Side-chain swaps in an antibody Fv against a TetR family regulator

The surface covered by this antibody Fv belonged to a TetR family transcriptional regulator from Rhodobacterales. It combined aromatic side chains on helices, an acidic loop and a neighbouring patch of charged and small nonpolar residues.

Target sequence: MSQTPPKPHHHGDLRAALIRAGIDILQTDGFHGLSLRKCAARAGVSHAAPAHHFDGLAGLKGAIAHHGLTLFREAMVAASKDETDDLARLKGICRGYLNFVAARPALFRLMFGFESHEIEKAAREIDDAVAYDVLRAACAPFVRKDLPAPILEAQVWSLIHGYATLYLTGNFLRDVHALPEQEAFDQVMAALDRMVSL

Starting Fv: VH: DVQLQESGPGLVKPSQSLSLTCSVTGYSITNLYTDSWIRQFPGNKLEWMGYIMLFLGIAFNPSLKSRFSITRDTSKNQFFLKLNSVTTEDTATYYCTRGYLFLPPFAFWGQGTSVTVSS VL: DIQLTQTTSSLSASLGDRVTISCRASQDVNDYLNWYQQKPDGTVKLLIYYADFLASGVPSRFTASGSGRDYSLAISNLEQEDIATYFCQQDHERPWTFGGGTKLEIK

Folding the sequences together gives this model.
């Protein structure tokens, strides 16, 4: 049995706790409710603690947005991982995209910069786990000479991004055509069948 | 036409920090950019230093470790490099570049700015 | 890291010639291979992206081909303005990397 005294573990745990507090504040109070002071209070730490981890509010926003990229990628993977059909998997990526946007609209807006202000550098660790890599992998089975990867990726992204942003302003198909949300999504994503077929 | 212009000091002393600004003009209003810094050493070797891209994703060359940071101010259409603890090995021409999502990352290049690290 | 090798560091040709510049990757880059032209004054522009797509405003005498690990850039009917160094670059896997360059001179 190896017995060593417990080490202080404030830095990693505290930084993550402040980021989680920020995400919670975005969820409850929206973009304008976010502040270093509120994050410290929500995390149960001193007012001075955020200054040790973030370069002002912009640094905190950057760190929150950076963590949001991880949550975004995870939502897309979760919605697609059990699909064995390539087209079903690609549609699963799109479902995960929408699931994230619907669950966390304020975080999505921060990540996209719709209401963003100046945002400073993210965490020191290399973060290349981006939603784009997941999309690129999901598109790969459909790539061909007359549908090269960059074009297909742009088409798929444009479709789901357009739908998701319109969803945030009101589900147009539900509101105008009385379609249930799942059916409206399925009808719009059916365009993918045509995009990937000859 | 999109145009990029680097600005900053041409001479930096060892152990100091290098700060450069890229100003972008001729541009549409969007946040779908991939903004990068690339440097070219004496002897012509090119090195990608890092990017900031859609959804505020940041990545950088592991060779730069914790010394490098990149930030962006979309309201000014500018992005920035900071490189800490420079040595003579950081002497290079520094280029800023802009790409769009789904296109090559270095579609548009600045003119380059020469930086010498010397006592 | 993916290394890109341009085995010819310098080459000399006459006006009107056709030249070919090679780039070999240390592993498959799945067509995520781009080509750049650097003029003697240091200015750089994109020529080719995604293996063989011609960038906007680039003359059709520039062409490219390749797949997997082996890629090439061809320049037909060489003109004086083609005096430059040509670099390949991959964006398949981070860190994104460049070849060592091929300097083209015209006799």
């Amino acid at each position: 049995m190896s017995q060593t005294p417990p080490k202080p573990h404030h830095h990693g745990d505290l930084r993550a706790a402040l980021i989680r507090a920020g995400i919670d504040i975005l969820q409850t109070d929206g973009f304008h409710g976010l502040s270093l002071r509120k994050c410290a209070a929500r995390a149960g730490v001193s007012h001075a603690a955020p200054a040790h981890h973030f370069d002002g509010l912009a640094g905190l926003k950057g760190a929150i947005a950076h963590h949001g990229l991880t949550l975004f990628r995870e939502a897309m993977v979760a919605a697609s991982k059990d699909e064995t059909d390539d087209l079903a998997r690609l549609k699963g990526i799109c479902r995960g995209y929408l699931n994230f946007v619907a669950a966390r609209p304020a975080l999505f807006r921060l990540m996209f910069g719709f209401e963003s202000h100046e945002i400073e550098k993210a965490a020191r660790e290399i973060d290349d786990a981006v939603a784009y890599d997941v999309l690129r992998a999901a598109c790969a089975p459909f790539v061909r000479k007359d549908l090269p990867a960059p074009i297909l990726e742009a088409q798929v992204w444009s479709l789901i991004h357009g739908y998701a942003t319109l969803y945030l302003t009101g589900n147009f198909l539900r509101d105008v055509h009385a379609l249930p949300e799942q059916e409206a999504f399925d009808q719009v994503m059916a365009a993918l069948d045509r995009m990937v077929s000859l | 036409d999109v145009q990029l212009q680097e600005s900053g000091p041409g001479l930096v002393k060892p152990s100091q920090s290098l700060s450069l600004t890229c100003s972008v003009t001729g541009y549409s209003i969007t946040n779908l950019y991939t903004d990068s810094w690339i440097r070219q050493f004496p002897g012509n070797k090119l090195e990608w230093m890092g990017y900031i891209m859609l959804f505020l994703g940041i990545a950088f060359n592991p060779s730069l470790k914790s010394r490098f940071s990149i930030t962006r101010d979309t309201s000014k259409n500018q992005f920035f490099l900071k490189l800490n603890s420079v040595t003579t090995e950081d002497t290079a021409t520094y280029y800023c570049t802009r790409g769009y999502l789904f296109l090559p990352p270095f579609a548009f290049w600045g003119q380059g700015t020469s930086v010498t690290v010397s006592s | 890291d993916i290394q890109l090798t341009q085995t010819t560091s310098s080459l000399s040709a006459s006006l009107g010639d056709r030249v070919t510049i090679s780039c070999r990757a240390s592993q498959d880059v799945n067509d995520y291979l781009n080509w750049y032209q650097q003029k003697p004054d240091g200015t750089v522009k994109l020529l080719i992206y995604y293996a063989d797509f011609l960038a906007s405003g680039v003359p059709s005498r520039f062409t490219a081909s390749g797949s997997g690990r082996d890629y090439s850039l061809a320049i037909s009917n060489l003109e004086q303005e083609d005096i430059a160094t040509y670099f390949c670059q991959q964006d398949h896997e981070r860190p994104w990397t460049f070849g060592g360059g091929t300097k083209l001179e015209i006799k």

Every structure and binding outcome here came from prediction, and none was measured. The prefixes H: and L: mark the binder's heavy and light chains, numbered sequentially rather than by an antibody scheme; unprefixed numbered residues belong to the target. Each candidate was built on the best design so far, called the parent sequence, and compared with it.

Candidate 1. Computational scoring placed tyrosine in place of L:His92 level with the parent sequence. The histidine in CDR-L3 had only grazed Arg136, whereas the tyrosine hydrogen-bonded to it through a backbone atom. That contact brought no evident benefit, and the swap was not kept.

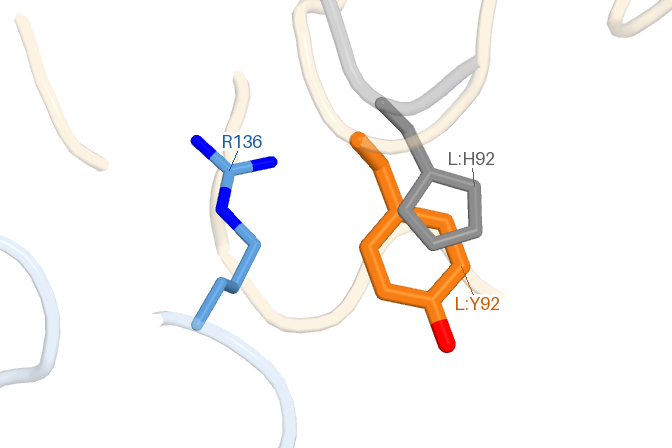
Tyrosine in place of L:His92 beside Arg136, with the old side chain gray, the new one orange and target residues blue. Each close-up shows one of several predicted models, with close polar atoms joined by dashes; the text goes by what most predictions agree on, which may be fewer bonds.

Candidate 2. The predicted outcome of isoleucine in place of H:Phe55 was essentially no change. The CDR-H2 ring had rested against Phe72, Phe112 and Trp157, while isoleucine met Phe108 and Phe112. A branched hydrocarbon could apparently serve in this aromatic cluster too, but the parent sequence stayed.

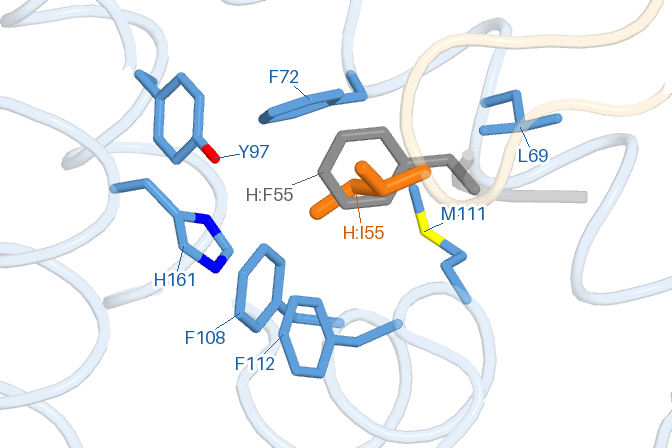
Isoleucine in place of H:Phe55, with Phe72, Phe108 and Phe112 among the target residues.

Candidate 3. Carrying arginine in place of H:Leu101 and methionine in place of L:Phe53, the binder was predicted to underperform the parent sequence badly. The CDR-H3 leucine had lain against Tyr132 and Trp157, and the CDR-L2 phenylalanine against Pro148. No reliable pose emerged afterwards. Burying a charge among aromatic rings may have been costly, though neither swap was tested alone.

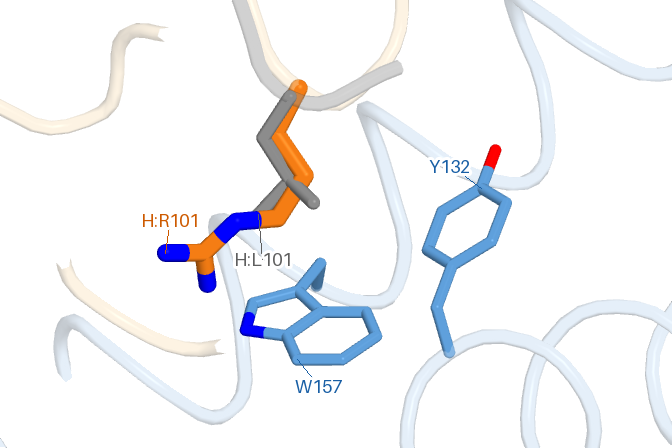
Arginine in place of H:Leu101, with Tyr132 and Trp157.

Candidate 4. Modelling put tyrosine in place of H:Phe55 far below the parent sequence. The contacts with Phe72, Phe112 and Trp157 gave way to a complex that could not be placed with confidence. Perhaps the added hydroxyl found no suitable partner in this parent's arrangement.

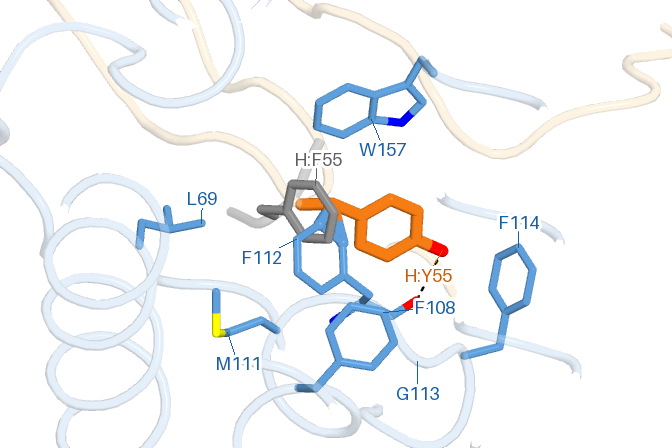
Tyrosine in place of H:Phe55, with Met111, Phe112 and Trp157 among the target residues.

Candidate 5. For serine in place of H:Asn31 with tryptophan in place of H:Leu56, the computed result was an improvement. Position H:31 made no lasting contact either way. Leucine had merely brushed Leu69, but tryptophan nestled against Phe72, Tyr97, Ala131, Tyr132, Leu135 and Trp157, adding main-chain hydrogen bonds to Ala131 and Tyr132. Its broad ring probably filled hydrophobic space that leucine could not, although it was not tested separately. Both swaps entered the parent sequence.

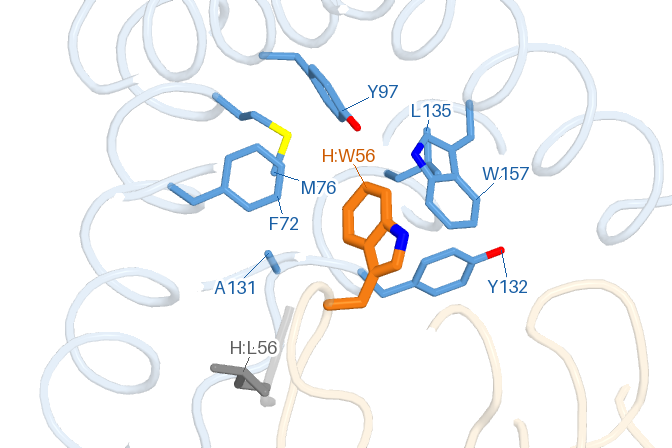
Tryptophan in place of H:Leu56 near Phe72, Tyr97, Tyr132 and Trp157, with the old binder laid onto the new pose.

Candidate 6. With threonine in place of H:Ile58 and asparagine in place of L:Tyr32, the binder was expected to bind less well than the parent sequence. Threonine traded a contact with His66 for one with Arg124 and gained hydrogen bonds to Ile126 and Asp128. However, the CDR-L1 tyrosine had hydrogen-bonded to Arg136 and Glu153, and the shorter asparagine scarcely reached Arg136. H:Trp56 also lost its main-chain bonds, so either swap could have been responsible.

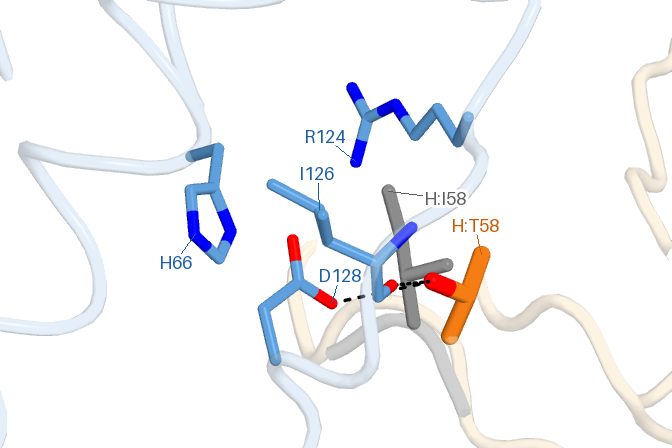
Threonine in place of H:Ile58, with His66, Arg124, Ile126 and Asp128.

Candidate 7. The prediction for tyrosine in place of H:Phe55, now beside H:Trp56, placed it above the parent sequence. Phenylalanine had contacted Phe72, Tyr97, Phe108, Met111 and Phe112. The pose shifted, bringing tyrosine against Phe112, Ser116 and Trp157, and H:Ile52 against Glu120. The swap that had been costly in candidate 4 was carried forward, probably because the neighbouring tryptophan allowed a more polar setting for the hydroxyl.

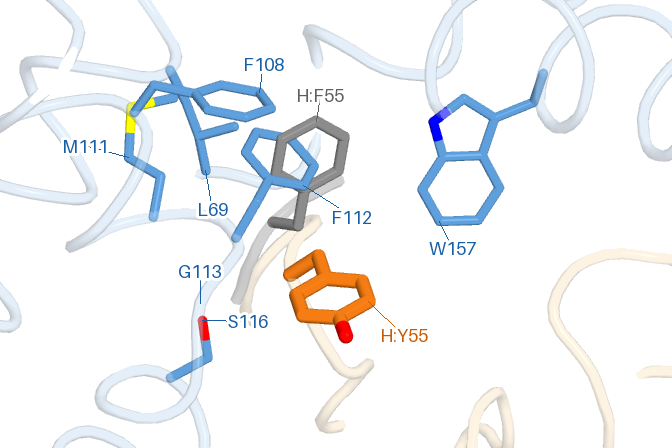
Tyrosine in place of H:Phe55, with Phe112, Ser116 and Trp157 among the target residues.

Candidate 8. The modelled effect of proline in place of H:Tyr51 was a large loss. Contact with Ala129 disappeared, and the binder moved, giving up contacts with Ser116, His117 and Glu120. Proline restricts the backbone and lacks an amide hydrogen, so it may have distorted the base of CDR-H2.

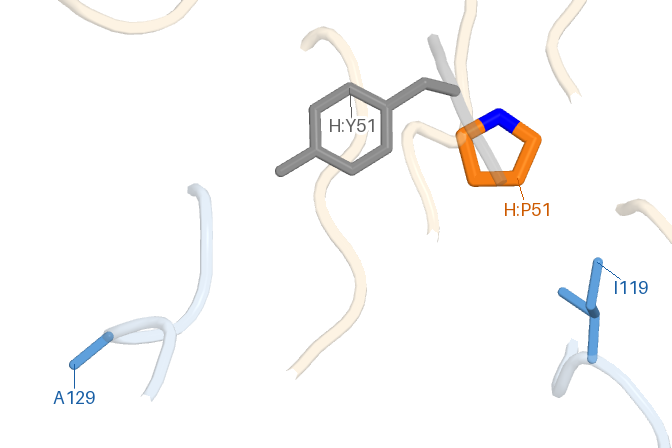
Proline in place of H:Tyr51, with Ile119 and Ala129.

Candidate 9. A binder bearing threonine in place of H:Ile58 and aspartate in place of H:Ala107 fell short of the parent sequence in predicted binding. Threonine retained isoleucine's contacts with Arg124 and Asp128 and added hydrogen bonds along that loop, while H:107 had no stable contact before or after. Contacts with Ser116, His117 and Glu120 were lost, possibly outweighing the new bonds, but the cause was not isolated.

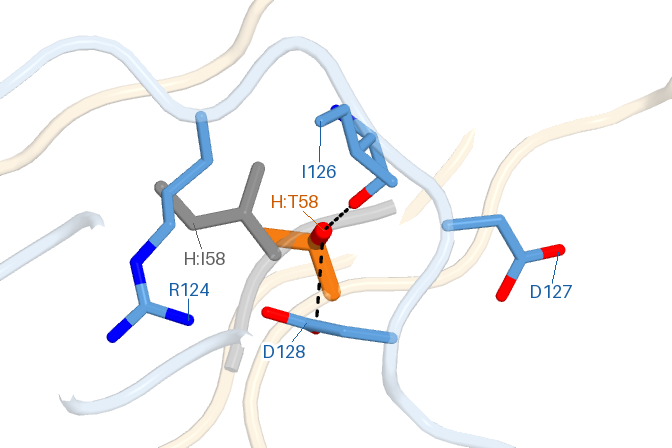
Threonine in place of H:Ile58, with Arg124, Ile126, Asp127 and Asp128.

Candidate 10. Calculation ranked arginine in place of H:Tyr51 with tyrosine in place of H:Phe102 about equal to the parent sequence. Arginine loosened the contact with Ala129. The CDR-H3 ring left Tyr132, Glu153, Ala154 and Trp157 for Ile151. A new salt bridge between L:Arg94 and Asp127 may have compensated. Neither swap was kept.

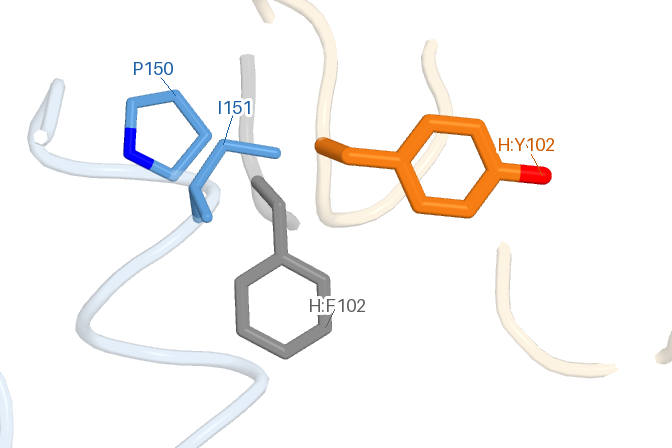
Tyrosine in place of H:Phe102 near Pro150 and Ile151, with the old binder laid onto the new pose.

Candidate 11. The expected consequence of serine in place of H:Ile58 was little or no change, and the parent sequence stood. Serine gave up the packing against Arg124 but kept main-chain bonding to Asp128 and extended it to Ala129. This suggested that the backbone mattered more here than side-chain bulk.

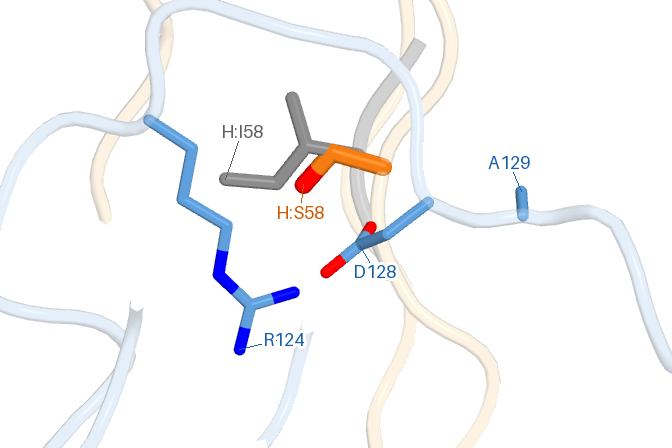
Serine in place of H:Ile58, with Arg124, Asp128 and Ala129.

Candidate 12. Given phenylalanine in place of H:Leu54 and asparagine in place of H:Trp56, the binder was modelled as far weaker than the parent sequence. In a shifted pose, position H:54 moved from Ser116 and His117 to Phe112 and Trp157. Asparagine engaged only Met111, abandoning tryptophan's contacts with Phe72, Phe112, Ala131, Tyr132 and Trp157. Losing the large ring was the likelier cause, though the swaps were not separated.

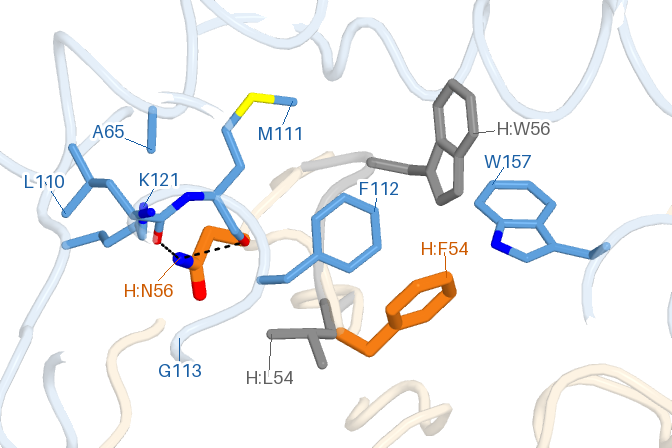
Asparagine in place of H:Trp56 and phenylalanine in place of H:Leu54 near Met111, Phe112 and Trp157, with the old binder laid onto the new pose.

Candidate 13. Predicted binding put threonine in place of H:Leu54 with tyrosine in place of L:Phe53 ahead of the parent sequence. Leucine's packing against Ser116 and His117 became a glancing contact with Glu120. The tyrosine just reached Pro148, where phenylalanine had held no steady contact, and H:Phe60 gained Asp127. These small changes did not readily explain the gain. Both swaps were carried forward.

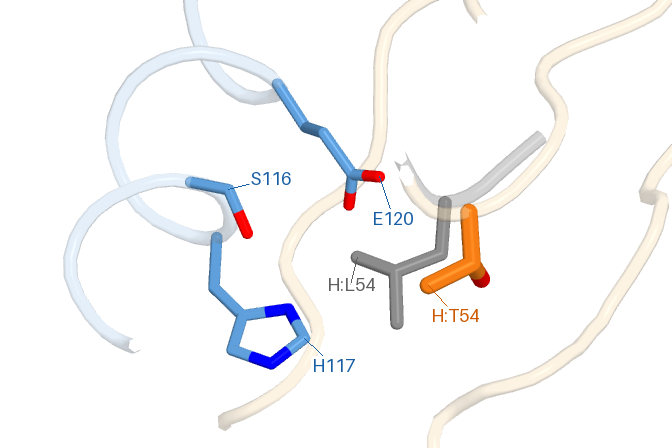
Threonine in place of H:Leu54, with Ser116, His117 and Glu120.

Candidate 14. The computed outcome of phenylalanine in place of H:Tyr55 with glycine in place of H:Ala59 was a steep decline. The ring kept Phe112 and Trp157 but exchanged Ser116 for Phe108. Alanine had skimmed Asp127 and Ala129, and glycine skimmed Val130. H:Tyr51, H:Trp56 and H:Ile58 each lost a contact, suggesting that CDR-H2 as a whole sat differently.

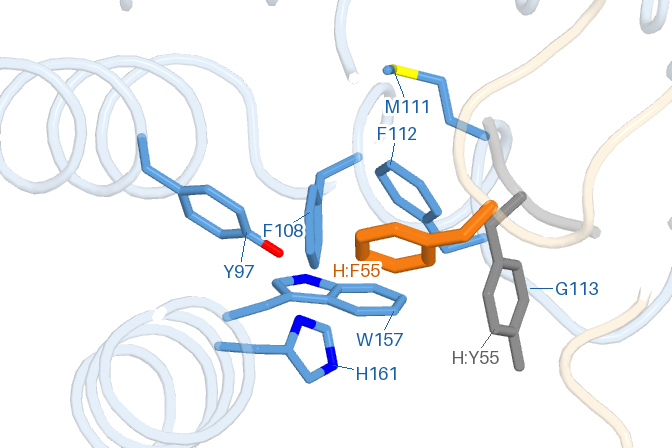
Phenylalanine in place of H:Tyr55, with Phe108, Phe112 and Trp157 among the target residues.

Candidate 15. Carrying only glycine in place of H:Ala59, the binder was predicted to trail the parent sequence. Just a faint contact with Ala129 vanished, so added backbone flexibility was a more plausible cause. The loss was smaller than in candidate 14, implying that removing the H:Tyr55 hydroxyl had also hurt there.

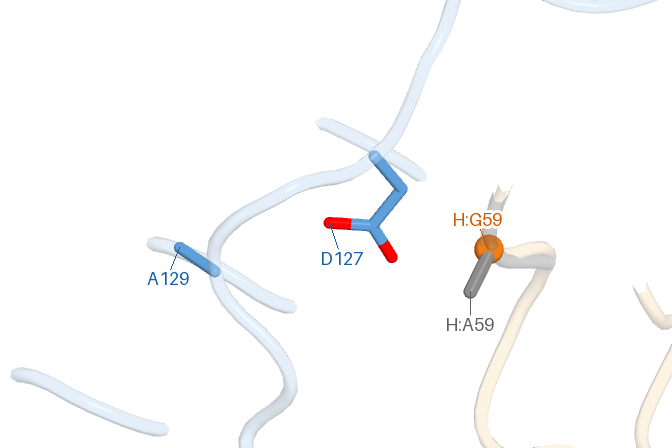
Glycine in place of H:Ala59, with Asp127 and Ala129.

Candidate 16. Modelling ranked lysine in place of L:Tyr50 below the parent sequence. The CDR-L2 tyrosine had covered Pro148, Ala149 and Pro150 and hydrogen-bonded to the Ala149 backbone. Lysine hardly met Ala149, and L:Tyr32 lost its bond to Arg136. A flat ring apparently suited this proline-rich patch better than a flexible, charged chain.

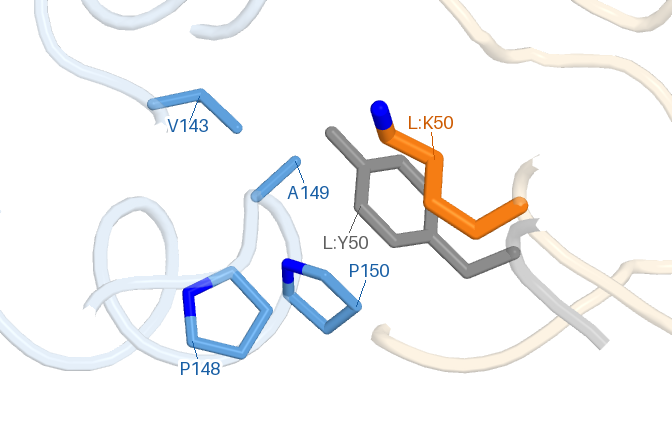
Lysine in place of L:Tyr50, with Val143, Pro148, Ala149 and Pro150.

Candidate 17. The predicted result of phenylalanine in place of H:Tyr55 with glutamine in place of L:Tyr32 was a loss. Phenylalanine exchanged Ser116 for Phe72. Glutamine preserved a hydrogen bond to Arg136 but lost the one to Glu153, along with the packing against Arg136 and Ala149. Either swap could have contributed.

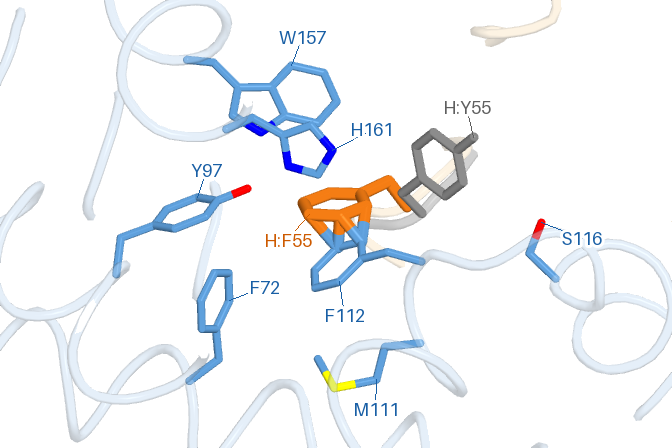
Phenylalanine in place of H:Tyr55, with Phe72, Phe112, Ser116 and Trp157 among the target residues.

The best design overall was candidate 13, which carried H:Ser31, H:Thr54, H:Tyr55, H:Trp56 and L:Tyr53. It was predicted to bind far better than the starting Fv, with a confidently modelled interface.

Final Fv: VH: DVQLQESGPGLVKPSQSLSLTCSVTGYSITSLYTDSWIRQFPGNKLEWMGYIMTYWGIAFNPSLKSRFSITRDTSKNQFFLKLNSVTTEDTATYYCTRGYLFLPPFAFWGQGTSVTVSS VL: DIQLTQTTSSLSASLGDRVTISCRASQDVNDYLNWYQQKPDGTVKLLIYYADYLASGVPSRFTASGSGRDYSLAISNLEQEDIATYFCQQDHERPWTFGGGTKLEIK

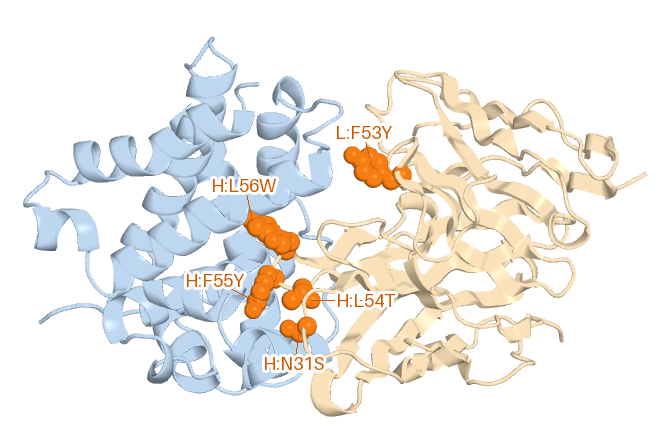
The whole final complex, with the target pale blue, the binder pale orange and side chains that differ from the start as orange spheres.

The predictions favored large hydrophobic side chains against the target's aromatic cluster. H:Trp56 met Phe72, Phe112, Tyr132 and Trp157, with H:Leu101 and H:Phe102 also resting on Trp157. Tyrosine was preferred at H:55, near Ser116, but only in a parent that already held H:Trp56. Along the loop, the models favored main-chain pairing from H:58 to Asp128 and Ala129, with either isoleucine or serine. In the light chain they favored tyrosines, at L:50 over Pro148 to Pro150 and at L:32 bridging Arg136 and Glu153. Salt bridges from H:Arg72 to Glu120, L:Asp52 to Lys145 and L:Arg94 to Asp133 completed the interface, although these positions were never varied.

The predictions argued against proline at H:51, glycine at H:59 and lysine at L:50. Less certainly, because the evidence came from paired swaps, they also disfavored arginine at H:101, threonine at H:58 and small amides replacing the rings at H:56 or L:32.